Researcher: What surface does this minibinder cover on its target, a bacterial DUF1320 domain-containing protein?

The target is: MAYSTISDILVQLDEQTLIQLTDDAGLGAVNQSVVSAAIEDADSEIDSYCGSRYDVPLSTATGMIGKISVDIALHNLWSRRSQGPPDSVEKRYANAVRFLRDVSAGKVTLGANAPTEPESSGPRSTTDKADRIFTQDTLRDF

The starting binder is: SYYSYSYMMRRLFLAYAIYNNYPSLLTEEERSFLKRIIGDGDLEYYDYDELKKIVKKVKKLREAQ

This is the structural model for those sequences.
Amino acid sequence: MAYSTISDILVQLDEQTLIQLTDDAGLGAVNQSVVSAAIEDADSEIDSYCGSRYDVPLSTATGMIGKISVDIALHNLWSRRSQGPPDSVEKRYANAVRFLRDVSAGKVTLGANAPTEPESSGPRSTTDKADRIFTQDTLRDF
Amino acid sequence: SYYSYSYMMRRLFLAYAIYNNYPSLLTEEERSFLKRIIGDGDLEYYDYDELKKIVKKVKKLREAQ
């Protein structure tokens, strides 16, 4: 299960840049397989940190994990080029890894993302994005 | 500020999620502000009071729908 999508990447990165980072064959289009591999590698890295405290792959990715997946995937995509990632992408990656280290150490929890708990309210609750965005955890100290 | 790292990351998540999921509830200025802080990566130089206003506005507006 992927924690992020190509649509999530395209919110952050314009399509022409994504073509430049992925289109090794010069076809003039985003190479979807390259993007998918960058996301899969990002998600494997996330799982390597979270697996000390959670069952992985995470059964329900929190909004934080989705953002972390995008940050790492962008770093992976830019790292395919000899100049490497811009400073902002490096900083986002460093922030993401620090967050994941805090999860691994137990300093931060992933909230209601319990690995073995079935959905208690039923399937229709999975479409309410406000419940995934405005949670006790994301609003803490706000 | 180093002691509030998880706080800063949670605030940036709210910016990210609002920008992606509720763009129609935002002014162009608010969208531009959120896009900049999401993409910047520098946790210490955001106007967190402005972010807080946007989060509260969107939370209230989506409840009215």
């Amino acid at each position: 299960m992927a924690y992020s999508t190509i649509s999530d990447i395209l919110v952050q990165l314009d399509e022409q840049t994504l073509i430049q980072l992925t289109d090794d064959a010069g076809l003039g289009a985003v190479n979807q397989s390259v993007v998918s591999a960058a996301i899969e590698d990002a998600d494997s890295e996330i799982d390597s940190y979270c697996g000390s405290r959670y069952d992985v792959p995470l059964s329900t990715a929190t909004g934080m994990i989705g953002k972390i997946s995008v940050d790492i995937a962008l770093h992976n995509l830019w790292s395919r080029r000899s100049q490497g990632p811009p400073d902002s992408v490096e900083k986002r990656y460093a922030n993401a890894v620090r967050f994941l280290r805090d999860v691994s150490a137990g300093k931060v929890t992933l909230g209601a993302n319990a690995p073995t708990e079935p959905e208690s309210s039923g399937p229709r609750s999975t479409t309410d994005k406000a419940d995934r965005i405005f949670t006790q955890d994301t609003l803490r100290d706000f | 500020s180093y002691y509030s790292y998880s706080y800063m990351m949670r605030r940036l998540f709210l910016a990210y999620a609002i920008y992606n999921n509720y763009p129609s509830l935002l002014t162009e200025e608010e969208r531009s502000f959120l896009k900049r802080i999401i993409g910047d990566g520098d946790l210490e130089y955001y106007d967190y009071d402005e972010l807080k206003k946007i989060v509260k506005k969107v939370k209230k507006l989506r409840e009215a729908q």

Modeller: The binder's first helix lies across a helical patch around target Met64, Asn95 and Phe99. Its first and third helices also meet the target's tail, including Phe134, Leu139 and Phe142. All structures and binding effects here, however plausible, are computed rather than measured. Each candidate is compared with the reference, the best design so far, and only improvements carry forward.

Researcher: Does R10W reduce affinity?

Modeller: No, predicted affinity rises, making this the reference. In helix 1, binder Arg10 pairs with target Asp141 but sits near the like-charged Arg140. Tryptophan instead meets target Met64, Phe134, Thr135, Gln136 and Leu139 in a shifted pose, plausibly burying more nonpolar surface.

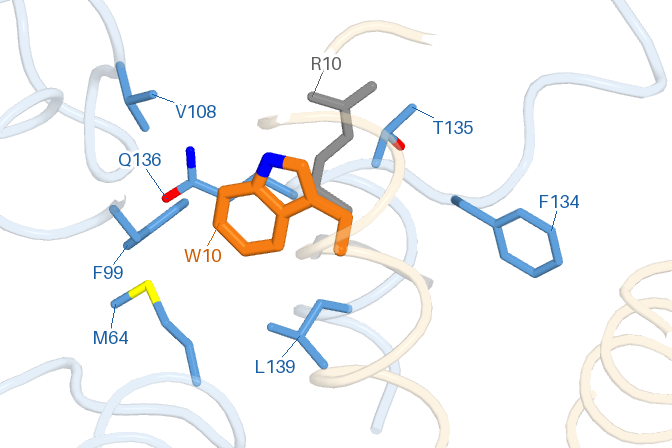
R10W near target Met64, Phe134 and Leu139, with the old binder laid onto the new pose (old side chain gray, new orange, target blue). The close-ups each come from a single predicted structure, whose polar contacts are dashed; the discussion ignores those that don't recur across predictions.

Researcher: Is R11A stronger or weaker than the reference?

Modeller: Much weaker, by prediction. Binder Arg11 rests against target Phe134, and with alanine the complex cannot be placed reliably. The long side chain may support this arrangement of the tail.

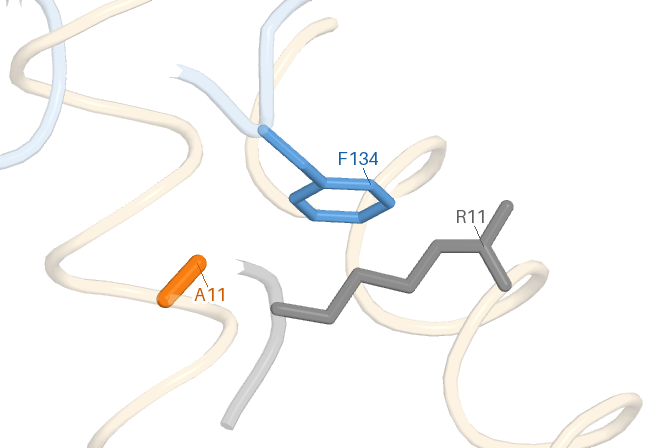
R11A laid onto the earlier pose, beside target Phe134.

Researcher: Would I regret ordering W10K?

Modeller: Probably; predicted binding gets far worse, with no dependable pose. Lysine presumably cannot replace the ring's broad contact with target Met64, Phe134 and Leu139.

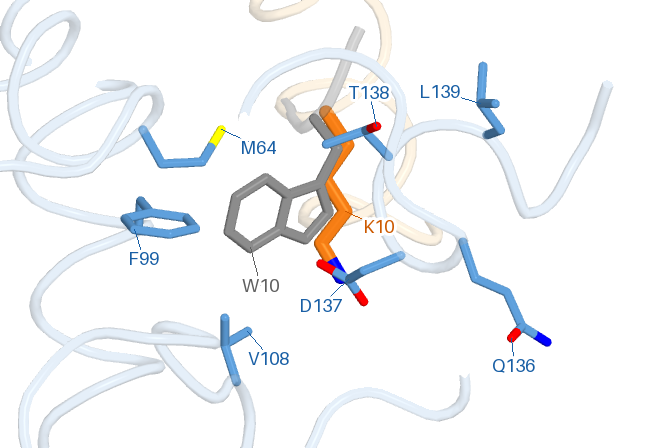
W10K near target Met64 and Leu139.

Researcher: Is L51F a gain or a loss?

Modeller: A large predicted loss. Binder Leu51, in helix 3, touches target Phe134. A rigid ring might crowd that spot, but there is no trustworthy pose to show it.

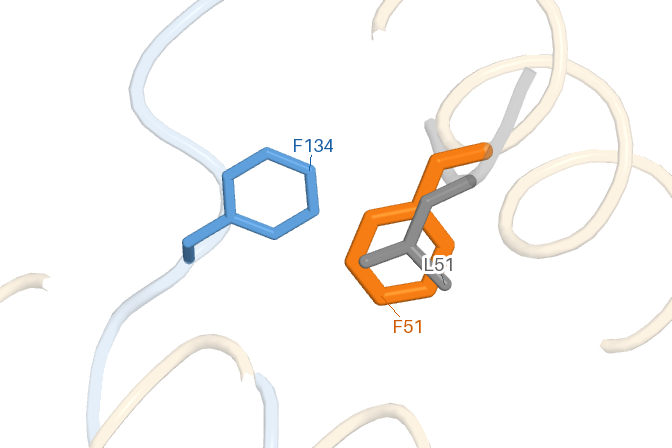
L51F laid onto the earlier pose, beside target Phe134.

Researcher: Is W10E+N20K an upgrade?

Modeller: Yes, a predicted upgrade, and the new reference. Binder Glu10 keeps only target Thr135 of the tryptophan's partners, while binder Lys20 forms a salt bridge with target Asp8, where asparagine has no steady contact. That bridge may offset the lost packing, though neither substitution can be credited alone.

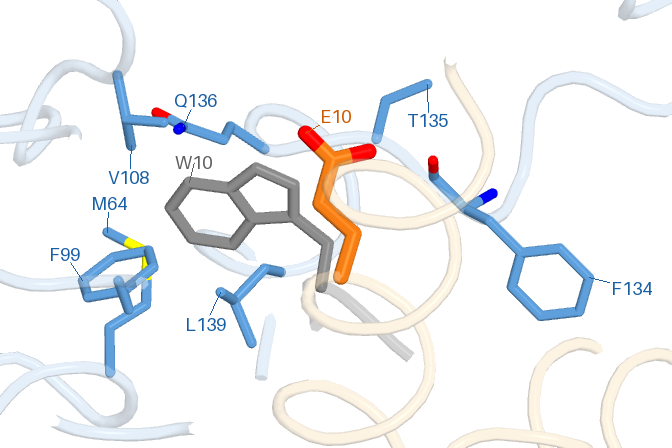
W10E near target Phe134, Thr135 and Gln136.

Researcher: Does Y22I reduce affinity?

Modeller: Yes, computed affinity falls sharply, and the pose becomes uncertain. Binder Tyr22, in a loop, lies against target Phe142, an aromatic pairing that isoleucine may be unable to mimic.

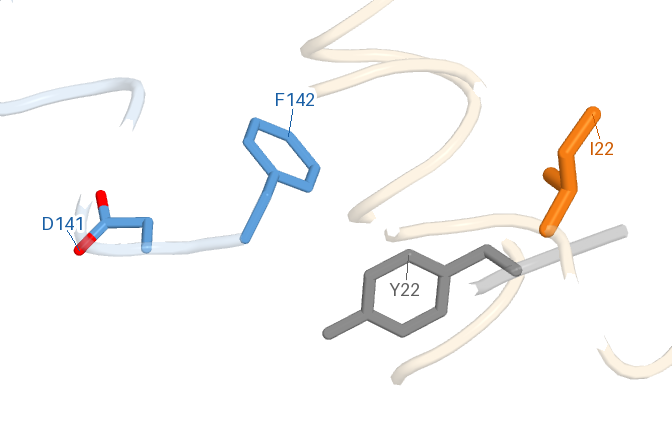
Y22I laid onto the earlier pose, near target Asp141 and Phe142.

Researcher: On this reference, is R11A stronger or weaker?

Modeller: Much stronger, as modelled, so it is kept. Binder Ala11 still touches target Phe134, now joined by binder Tyr48. Binder Asp42 reaches target Lys91, although binder Lys52 loses its salt bridge to target Asp131. With W10E+N20K present, a small side chain may let the target's ring settle between the helices. The same substitution thus has opposite effects in different backgrounds.

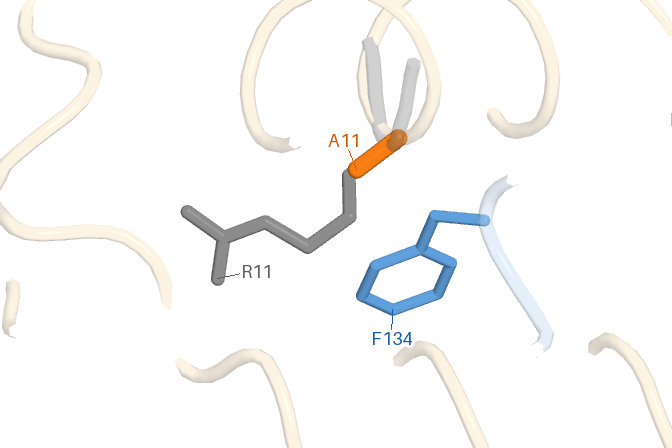
R11A beside target Phe134.

Researcher: Is G41E an order I'd regret?

Modeller: Probably; expected binding is far worse. Binder Gly41, in a loop, hydrogen-bonds through its backbone to target Asn95. Glutamate also bonds to that residue and pairs with target Lys67, but approaches target Asp71. Repulsion, or losing glycine's backbone freedom, may outweigh the salt bridge.

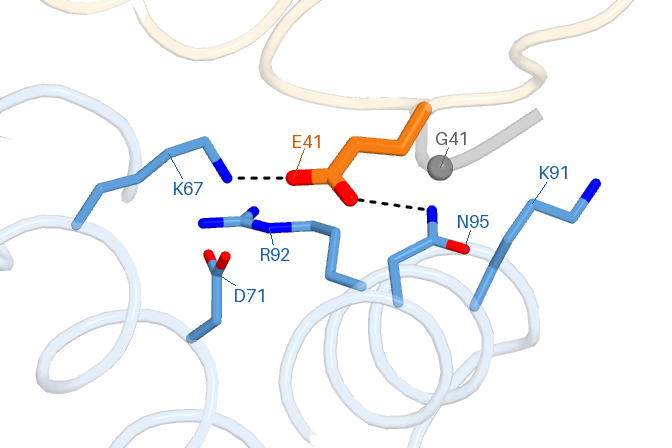
G41E among target Lys67, Asp71, Arg92 and Asn95.

Researcher: Do you see F13W as a gain or a loss?

Modeller: A heavy loss in the predictions. Binder Phe13, in helix 1, nestles among target Met64, Lys67, Ile68, Phe99 and Leu139. Tryptophan misses Ile68 and Phe99, suggesting it is too bulky to seat as deeply.

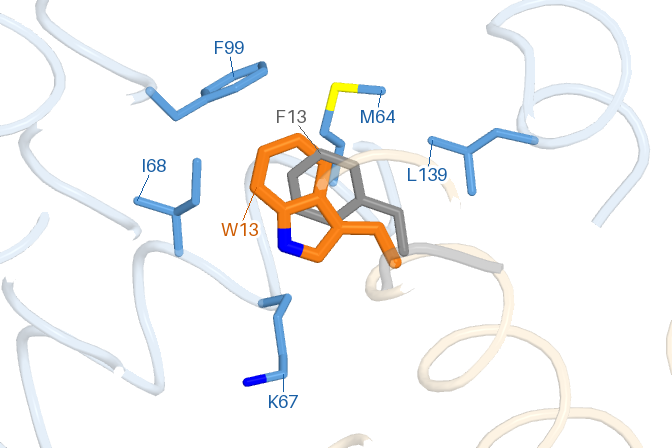
F13W among target Met64, Ile68 and Phe99.

Researcher: Is K52T an upgrade?

Modeller: No, more of a predicted sidegrade, so the reference stands. Binder Lys52 touches target Ile133 and Phe134 and hydrogen-bonds to the Asp131 backbone. Threonine keeps only Ile133, so the other contacts look dispensable.

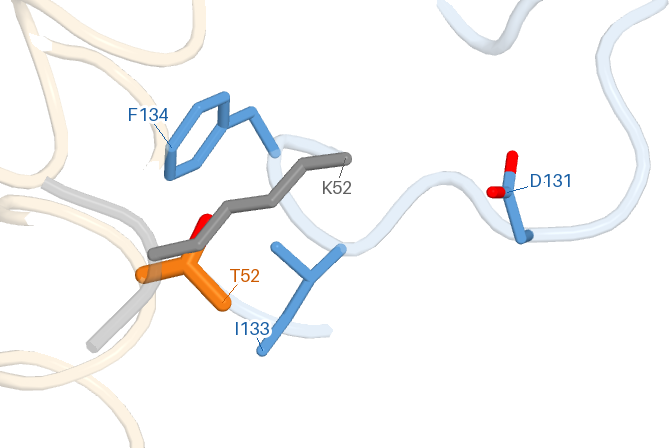
K52T near target Asp131, Ile133 and Phe134.

Researcher: Does S6E+G41Y reduce affinity?

Modeller: Yes, predicted affinity drops steeply, leaving no reliable pose. Binder Ser6 has no steady target contact, whereas Gly41 holds target Asn95. A disturbed loop is plausible, but the two effects cannot be separated.

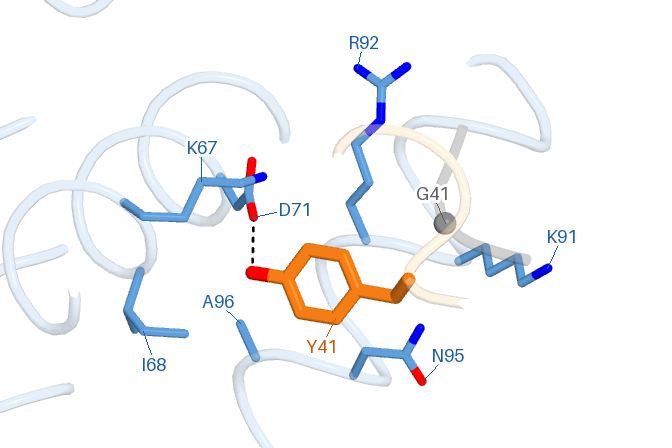
G41Y near target Lys67, Arg92 and Asn95.

Researcher: Is A11I+A17Y stronger or weaker?

Modeller: Far weaker, by computation. Binder Ile11 loses alanine's contact with target Phe134. Binder Tyr17 still touches target Phe142, but binder Asn21 no longer bonds to that residue's backbone, and binder Phe13 loses target Leu139. Either larger side chain could be displacing the tail.

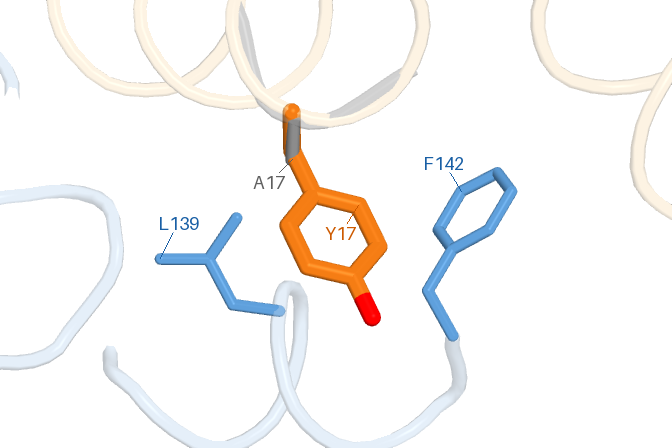
A17Y beside target Leu139 and Phe142.

Researcher: Would I regret A17I?

Modeller: Not really; predicted binding is about unchanged, and alanine stays. Isoleucine keeps target Phe142 and adds Gly63, while binder Asn21 loses its hydrogen bond, perhaps an even trade.

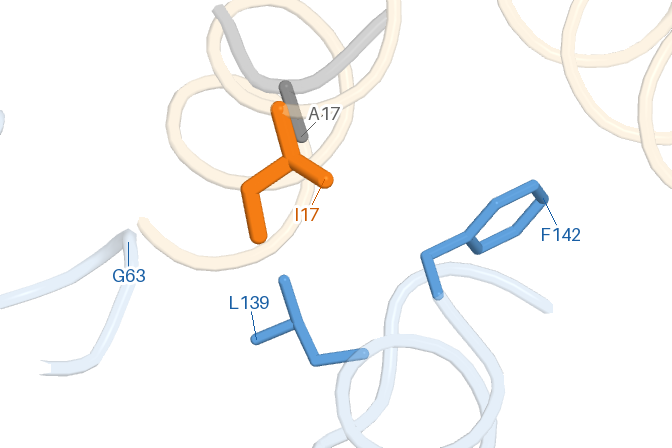
A17I near target Gly63 and Phe142.

Researcher: Is G39Y+V55Y a gain or a loss?

Modeller: A wash, as modelled. Binder Gly39, in helix 2, only grazes the target, whereas tyrosine hydrogen-bonds to target Ser88. Binder Tyr55 keeps valine's contacts with target Ile133 and Phe142 and adds Thr138. Contacts lost elsewhere, with target Gln12, Lys67 and Phe99, may cancel these additions.

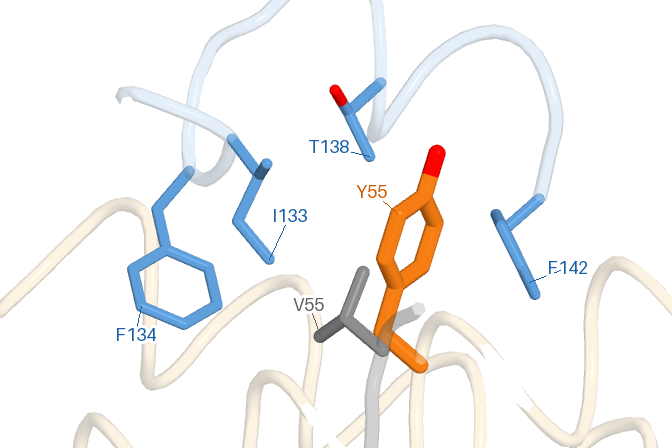
V55Y near target Ile133, Thr138 and Phe142.

Researcher: Is G41P+L51K an upgrade?

Modeller: No, a severe predicted downgrade. Binder Pro41 keeps the backbone bond to target Asn95 and adds Ser88 and Lys91. But the pose shifts, and binder positions 7, 11 and 51 all lose target Phe134. A charge beside that ring, a stiffened loop, or both could be responsible.

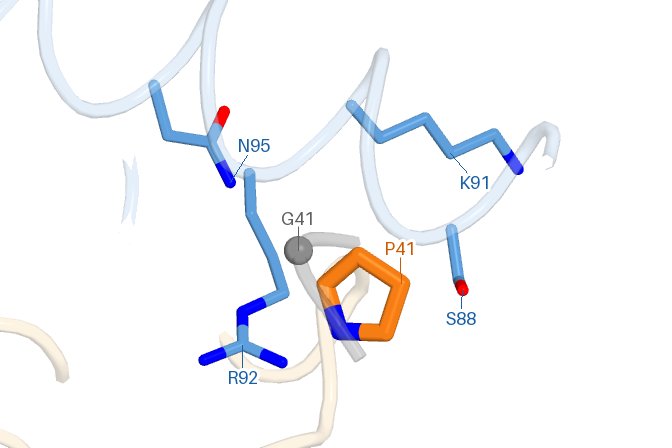
G41P near target Ser88, Lys91 and Asn95.

Researcher: Does F13A reduce affinity?

Modeller: Yes, modelled affinity decreases greatly. Alanine retains target Met64 and Leu139 but loses Lys67, Ile68 and Phe99. Together with F13W, this suggests a pocket sized for phenylalanine.

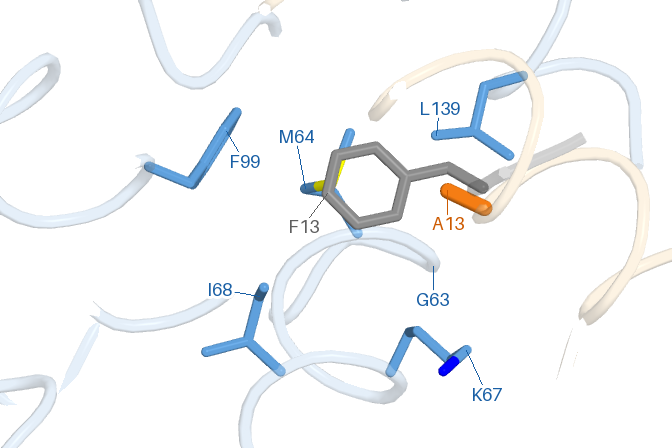
F13A among target Met64, Ile68, Phe99 and Leu139.

Researcher: Is Y19L stronger or weaker than the reference?

Modeller: Stronger by prediction, and it becomes the reference. Both side chains touch target Val11, so the direct contact explains little. Elsewhere, binder Glu10 and Tyr16 gain hydrogen bonds to the backbones of target Gln136 and Asp8, while some contacts with target Lys67 and Phe99 go. Leucine may let helix 1 sit slightly differently.

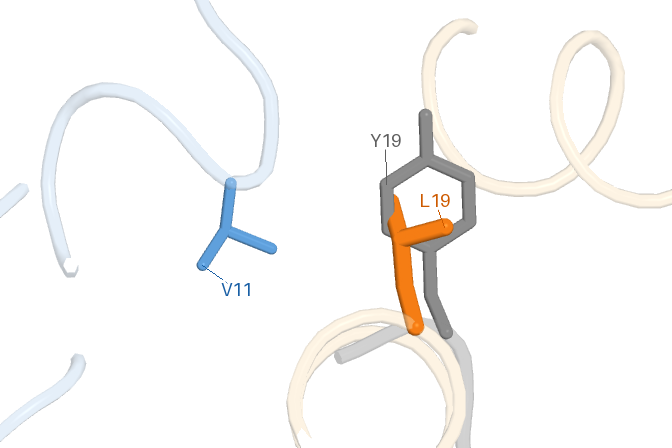
Y19L beside target Val11.

Researcher: Would I regret ordering E10K?

Modeller: Not really; expected binding holds about steady, so glutamate stays. Lysine gives up target Phe134, Thr135 and Gln136, but the pose shifts and binder Tyr7, Ala11 and Leu51 meet target Phe142. One tail ring may be standing in for the other.

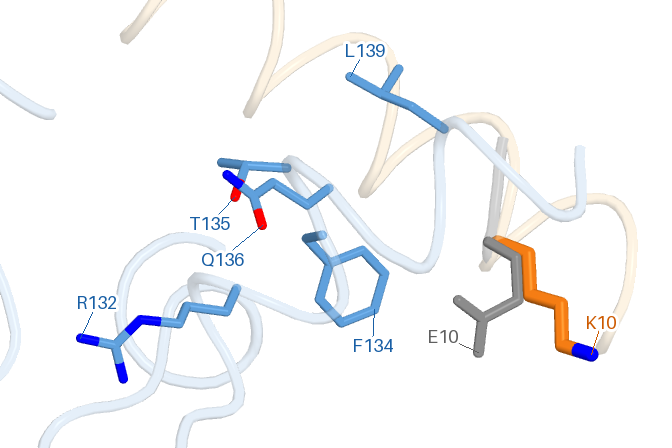
E10K near target Phe134, Thr135 and Gln136.

Researcher: In your view, is G39L+V58A a gain or a loss?

Modeller: A large computed loss. Binder Leu39 engages target Gln12 and Arg92 more than glycine does, and binder Ala58, like valine, touches target Phe142. However, binder Glu10 and Ile38 lose their hydrogen bonds to target Gln136 and Arg92, and binder Ala17 loses target Phe142. Those losses may matter, but neither substitution is isolated.

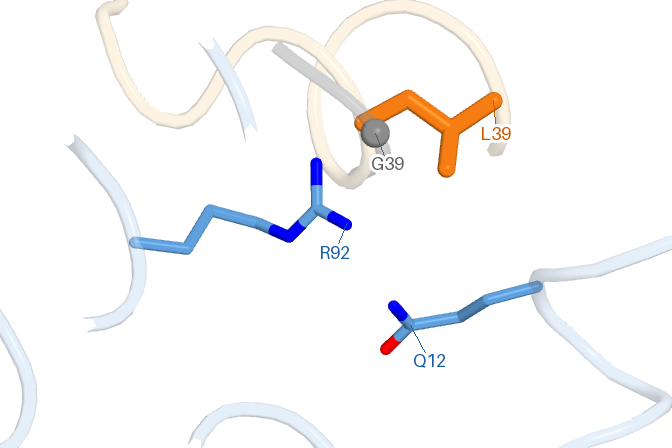
G39L near target Gln12 and Arg92.

Researcher: Which candidate is best overall?

Modeller: The one carrying R10E+R11A+Y19L+N20K. It is predicted to bind far better than the start, with a confidently modelled interface.

Its sequence is: SYYSYSYMMEALFLAYAILKNYPSLLTEEERSFLKRIIGDGDLEYYDYDELKKIVKKVKKLREAQ

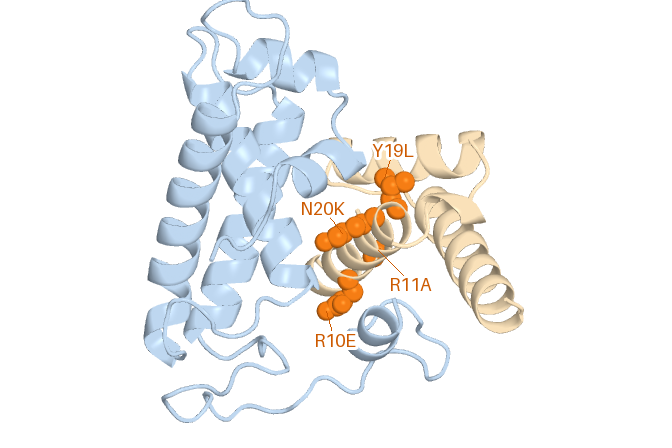
The final complex, with the target pale blue, the binder pale orange and side chains that differ from the start as orange spheres.

Researcher: What does this target want from a binder?

Modeller: The predictions favor phenylalanine at binder position 13, filling the pocket around target Met64, Ile68 and Phe99, and close nonpolar packing around the tail's two rings. Binder Ala11 and Leu51 suit target Phe134, although alanine helps only in the background containing Glu10 and Lys20. Binder Tyr22 suits target Phe142. They also favor binder Leu19 against target Val11, and a flexible binder Gly41 by target Asn95. Binder Lys20, opposite target Asp8, is favored jointly with Glu10, though position 10 has no fixed charge preference.

Binder positions 17 and 52 tolerate some change. The predictions argue against resizing position 13, replacing Gly41 or Tyr22, and adding bulk or charge at 11 or 51 in the final design. A new contact may not help when existing ones are lost to make room for it.